# Fitting a minibinder to a KfrA domain protein

How can a small protein grip a surface where greasy side chains lie among charged ones? Covering the methionines and isoleucine of this site calls for nonpolar partners, while its lysines need water or an opposite charge. The target is a KfrA N-terminal DNA-binding domain-containing protein from Shewanella, and the binder has 80 residues.

Target: MSPIEQVLAAAKTIAMNGHTPTMALVKGKLGGKVPMPLLIQGLQQFKAIPKDQWQTLPDLGDALESTKQTANTERQQLEQLFQTQIQQMKADFDKKIELLEQRITQLENQS

Starting design: SIPPIYVFADRLFDALERIGLGEEVEVYENPEVARKEPGIILPFMDRQGNALWFIVSPDLSDEDKQRIIDVFDRLAKEFQ

All structures and binding effects here are computed, not measured, and may be mistaken. Each trial alters the running best, initially the starting design. Residues belong to the binder unless marked as the target's.

## Trial 1

Problem: Leu52, on strand 3, rests against target Ile40. Would you expect p.Leu52Lys to push affinity up or down?

Solution: Far down, in the prediction, with no reliable binding arrangement. A charged lysine probably suits this nonpolar contact poorly.

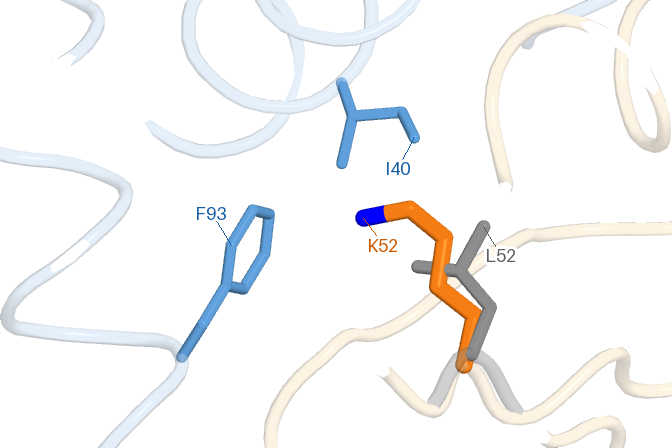
p.Leu52Lys near target Ile40, with the old side chain gray, the new one orange and target residues blue. Each close-up shows one of several predicted models, with close polar atoms joined by dashes; the text follows the consensus of the predictions, so the two can differ.

## Trial 2

Problem: Asp14, on helix 1, forms a salt bridge with target Lys27. What happens to predicted binding with p.Asp14Ser?

Solution: It weakens, and the binder's placement becomes uncertain. Neutral serine cannot keep the charge pair, which likely explains the loss.

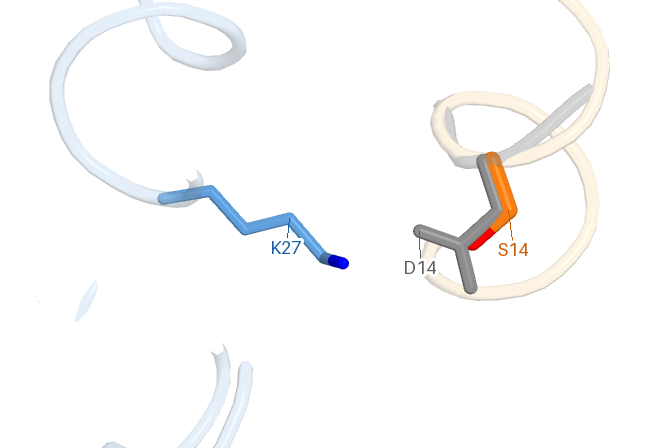
p.Asp14Ser beside target Lys27.

## Trial 3

Problem: Asp10 pairs with target Lys27 and touches target Met36, while Leu52 meets target Ile40. Does p.Asp10Leu/p.Leu52Tyr lose predicted affinity?

Solution: Yes, a great deal, and no dependable complex emerges. The missing charge, the bulkier ring or both could be responsible.

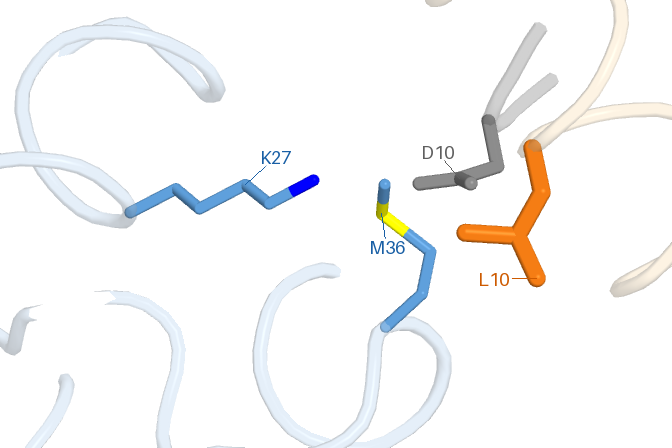
p.Asp10Leu with target Lys27 and Met36.

## Trial 4

Problem: Asp14 bridges to target Lys27, and loop residue Glu23 lies against target Leu25. Judge p.Asp14Glu/p.Glu23Leu: does modelled binding drop?

Solution: Yes, it drops, leaving the contacts unclear. The longer acid may fit less well, or the loop may need its polar residue.

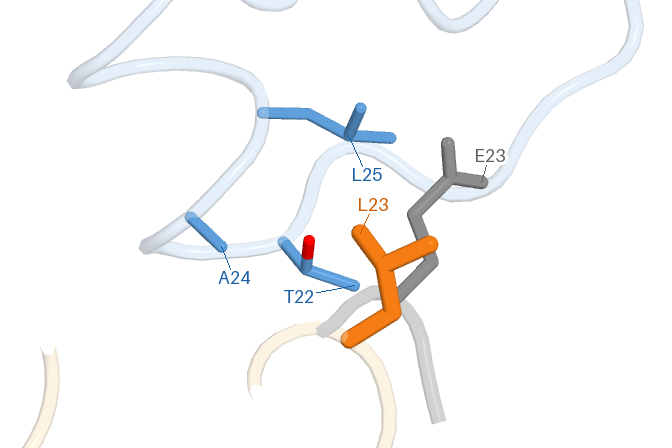
p.Glu23Leu near target Thr22, Ala24 and Leu25.

## Trial 5

Problem: Tyr6, on helix 1, covers target Met36, Pro37 and Ile40. In your opinion, does p.Tyr6Trp move computed affinity up or down?

Solution: Down, without a trustworthy placement. Tryptophan is also aromatic, but its larger shape may not match this patch.

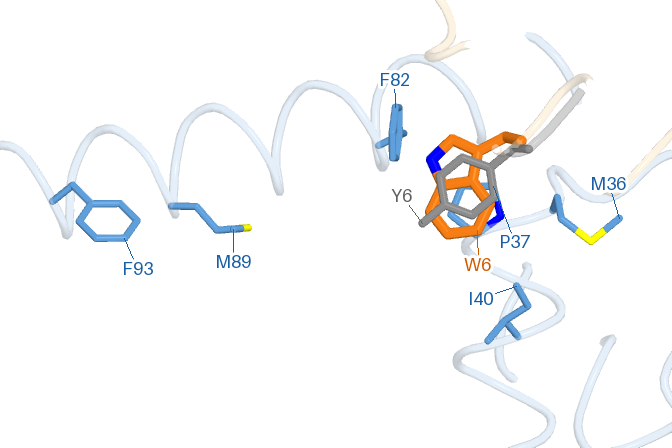
p.Tyr6Trp with target Met36, Pro37 and Ile40.

## Trial 6

Problem: Arg35 on helix 2 and Met45 on strand 2 make no lasting target contact. What does p.Arg35Lys/p.Met45Trp do to predicted binding?

Solution: It is roughly unchanged. Neither new side chain engages the target steadily, which is probably why. The substitutions are not kept.

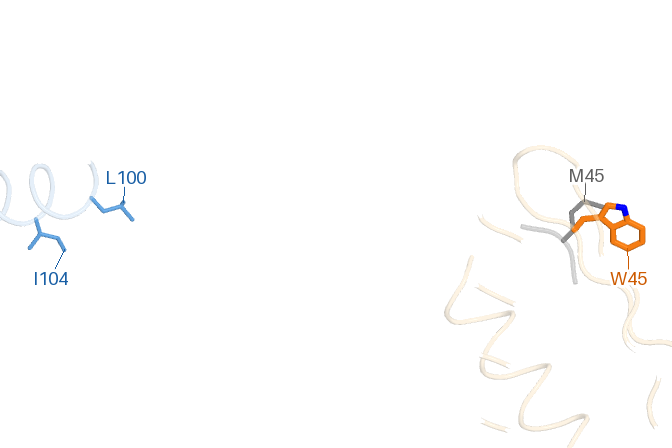
p.Met45Trp with target Leu100 and Ile104.

## Trial 7

Problem: Glu26, on strand 1, touches target Thr22, hydrogen-bonds to the backbone of target Met23 and pairs with target Lys47. Does p.Glu26Val lose predicted affinity?

Solution: Yes, and the binding geometry is uncertain. Valine's side chain offers neither charge nor hydrogen bonds, the likely cause.

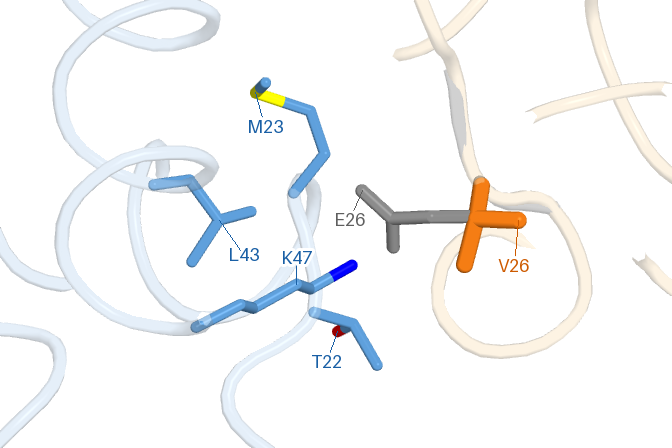
p.Glu26Val near target Thr22, Met23 and Lys47.

## Trial 8

Problem: Tyr6 covers the patch around target Pro37, Glu23 meets target Leu25, and Glu26 pairs with target Lys47. Judge p.Tyr6Glu/p.Glu23Asn/p.Glu26Leu: does computed binding drop?

Solution: Yes, steeply, with no convincing arrangement. Putting charge on a greasy patch while removing it beside a lysine plausibly hurts, though the effects cannot be separated.

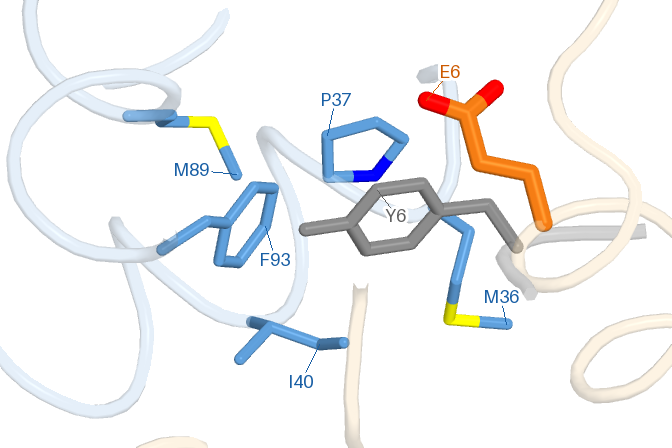
p.Tyr6Glu with target Met36, Pro37 and Ile40.

## Trial 9

Problem: Tyr6 lies on that same patch, whereas Glu32 and Ala51 lack steady target contacts. Which way would you expect p.Tyr6Leu/p.Glu32Ile/p.Ala51Val to move affinity?

Solution: Sharply down, as modelled, and the new contacts are unresolved. Leucine may cover less than tyrosine, but the other substitutions could also contribute.

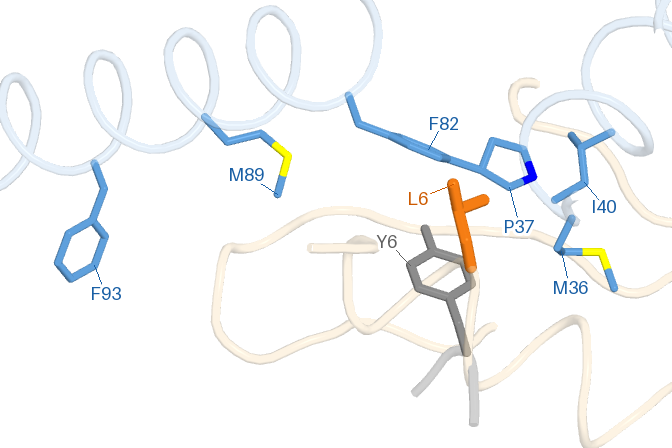
p.Tyr6Leu beside target Met36, Pro37 and Ile40.

## Trial 10

Problem: Phe13 leans on target Met23, Asp14 pairs with target Lys27, and Glu32 has no regular target partner. What happens to predicted binding with p.Phe13Tyr/p.Asp14Pro/p.Glu32Thr?

Solution: It gets weaker, and the binder cannot be placed reliably. Proline removes the salt bridge and may distort helix 1, although its role is not isolated.

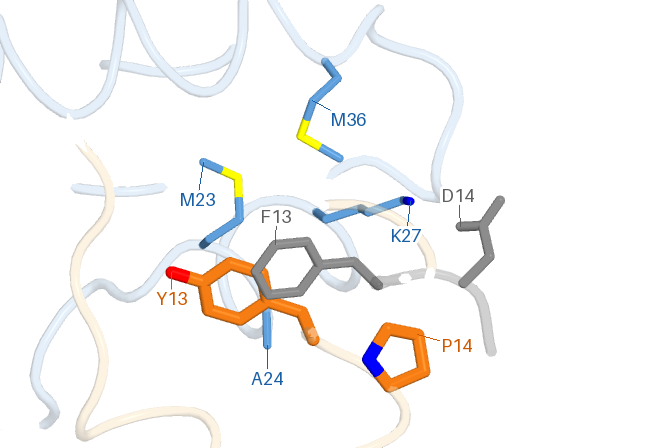
p.Phe13Tyr/p.Asp14Pro near target Met23, Ala24 and Lys27.

## Trial 11

Problem: Phe13 contacts target Met23, while loop residue Asn30 makes no steady target contact. Does p.Phe13Ser/p.Asn30Gln lose predicted affinity?

Solution: No, it gains greatly and becomes the running best. The binder shifts, setting Ser13 against target Ala24 and Leu12 against target Met23. The Gly22 backbone now hydrogen-bonds to target Thr22, and Glu23 to target His19, while Glu26 loses its bond to the backbone of target Met23.

Gln30 has no lasting target contact, so the smaller residue at 13 may be what permits this new seating, but neither substitution is tested alone.

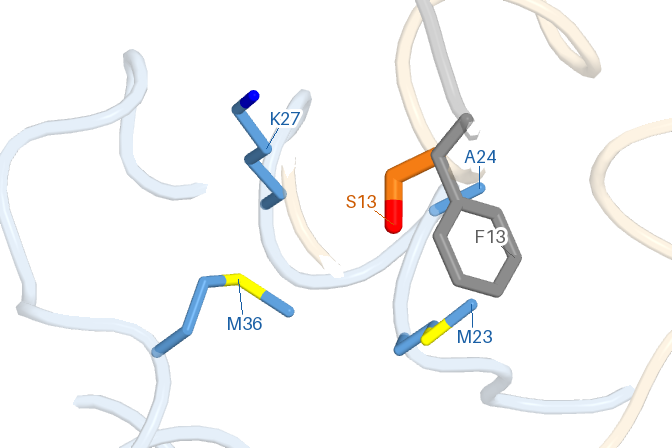
p.Phe13Ser with target Met23, Ala24 and Lys27.

## Trial 12

Problem: Loop residue Ile2 sits against target Pro37, and Val25 on strand 1 grazes target Thr22. Judge p.Ile2Met/p.Val25Leu: does modelled binding drop?

Solution: Yes, heavily. Met2 reaches target Met36 and Pro37, but Leu25 makes no steady contact. The binder moves, and Ser13 now touches target Met23 and bonds to the backbone of target Ala24. These gains apparently cannot offset losing Leu12's contact with target Met23 and Gly22's bond to target Thr22.

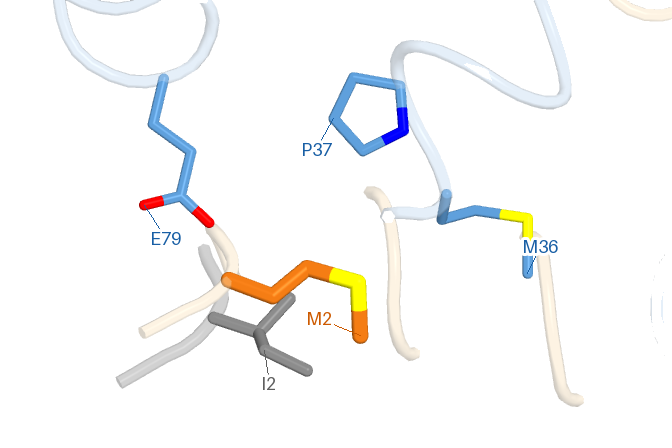
p.Ile2Met beside target Met36 and Pro37.

## Trial 13

Problem: Ser13 touches target Ala24, and the Gly22 backbone bonds to target Thr22. Do you think p.Ser13Phe/p.Gly22Ala sends computed affinity up or down?

Solution: Far down. Phe13 meets target Met23 and Met36, while Ala22 only brushes target Ala24. Glu26 and Tyr28 gain hydrogen bonds, but Leu12 leaves target Met23, Glu17 leaves target Ala24, and Glu23 loses its bond to target His19. Added bulk at either position may obstruct the earlier fit.

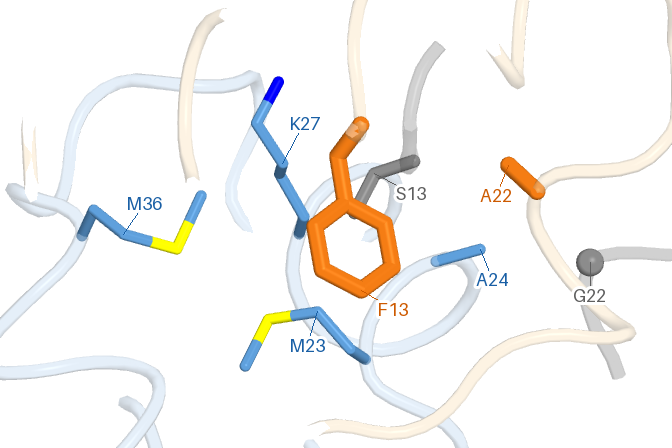
p.Ser13Phe/p.Gly22Ala with target Met23, Ala24 and Met36.

## Trial 14

Problem: Leu12, on helix 1, rests on target Met23. What happens to predicted binding if we choose p.Leu12Phe?

Solution: It improves, giving a new running best. Phe12 keeps the same partner, so the contacts alone do not explain the gain. An aromatic ring may sit more favorably against methionine's polarizable sulfur.

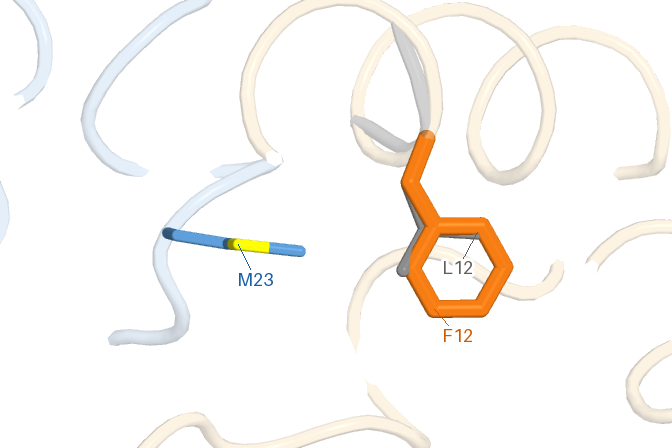
p.Leu12Phe beside target Met23.

## Trial 15

Problem: Glu17 on helix 1 touches target Ala24, loop residue Glu29 touches target Ile40, and Val33 has no steady target contact. Does p.Glu17Ile/p.Glu29Leu/p.Val33Lys lose predicted affinity?

Solution: No, it gains, and all three substitutions are kept. Ile17 stays on target Ala24. Leu29 meets target Ile40 and Gln44, its backbone hydrogen-bonding to the latter. Lys33 finds no regular partner, and Asp10 loses a backbone hydrogen bond to target Lys27. Replacing acids beside nonpolar groups probably helps, though no single substitution can take the credit.

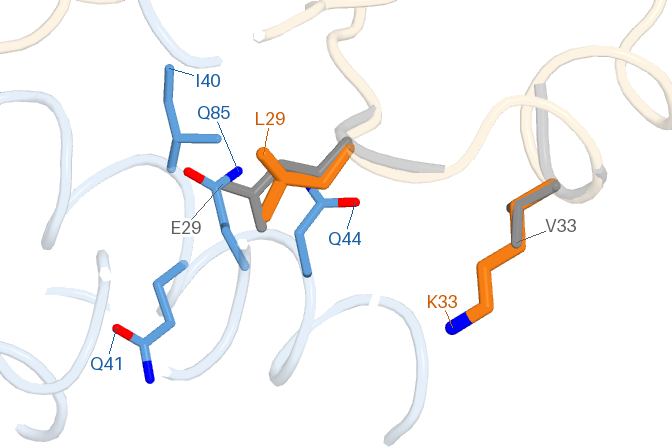
p.Glu29Leu/p.Val33Lys near target Ile40, Gln41 and Gln44.

## Trial 16

Problem: Asp10 engages target Lys27 and Met36, Ser13 touches target Ala24, and Ile19 lacks lasting target contact. Judge p.Asp10Met/p.Ser13Phe/p.Ile19Leu: does computed binding drop?

Solution: Yes, severely, with no dependable placement, so the running best stands. A lost salt bridge and renewed bulk at 13 are both plausible causes.

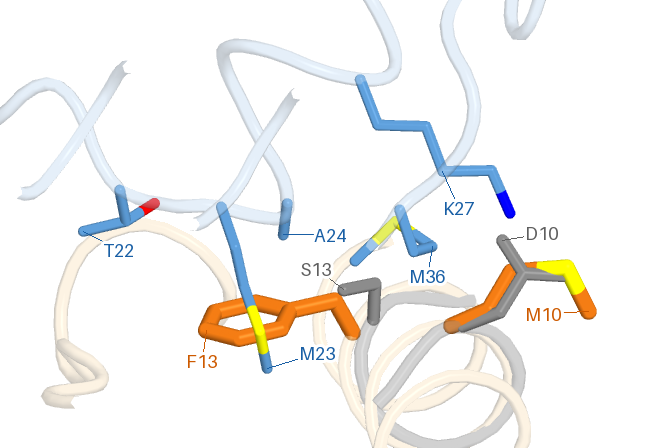
p.Asp10Met/p.Ser13Phe with target Met23, Ala24, Lys27 and Met36.

## What this target wants

The overall best comes from trial 15. It carries p.Leu12Phe/p.Phe13Ser/p.Glu17Ile/p.Glu29Leu/p.Asn30Gln/p.Val33Lys, has a confidently modelled interface and is predicted to bind far better than the start.

Final design: SIPPIYVFADRFSDALIRIGLGEEVEVYLQPEKARKEPGIILPFMDRQGNALWFIVSPDLSDEDKQRIIDVFDRLAKEFQ

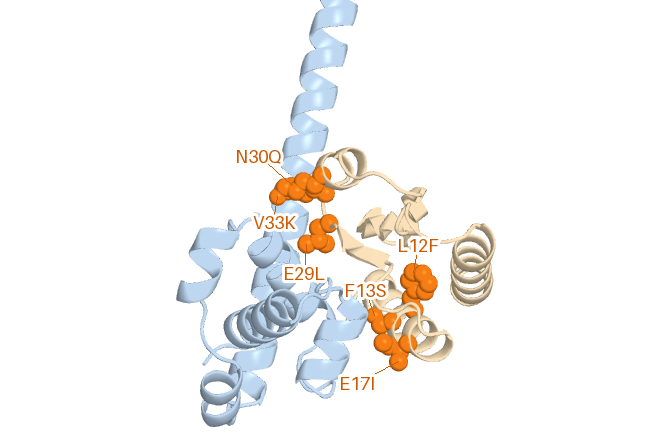
The final complex, with the target pale blue, the binder pale orange and side chains that differ from the start as orange spheres.

The predictions favor hydrophobic cover for the target's nonpolar groups: Tyr6 over target Met36, Pro37 and Ile40, Phe12 and Phe54 on target Met23, Ile17 on target Ala24, and Val27, Leu29 and Leu52 around target Ile40. They also favor acids facing the lysines, with Asp10 and Asp14 at target Lys27 and Glu26 at target Lys47. Small residues at 13 and 22, and Glu23 bonding to target His19, appear to suit the fit, though that evidence comes from combined substitutions.

The same predictions argue against lysine at 52, replacing Tyr6, neutralizing the salt-bridging acids or restoring bulk at 13. A new contact seems worth little if the binder must shift away from its other partners to make it.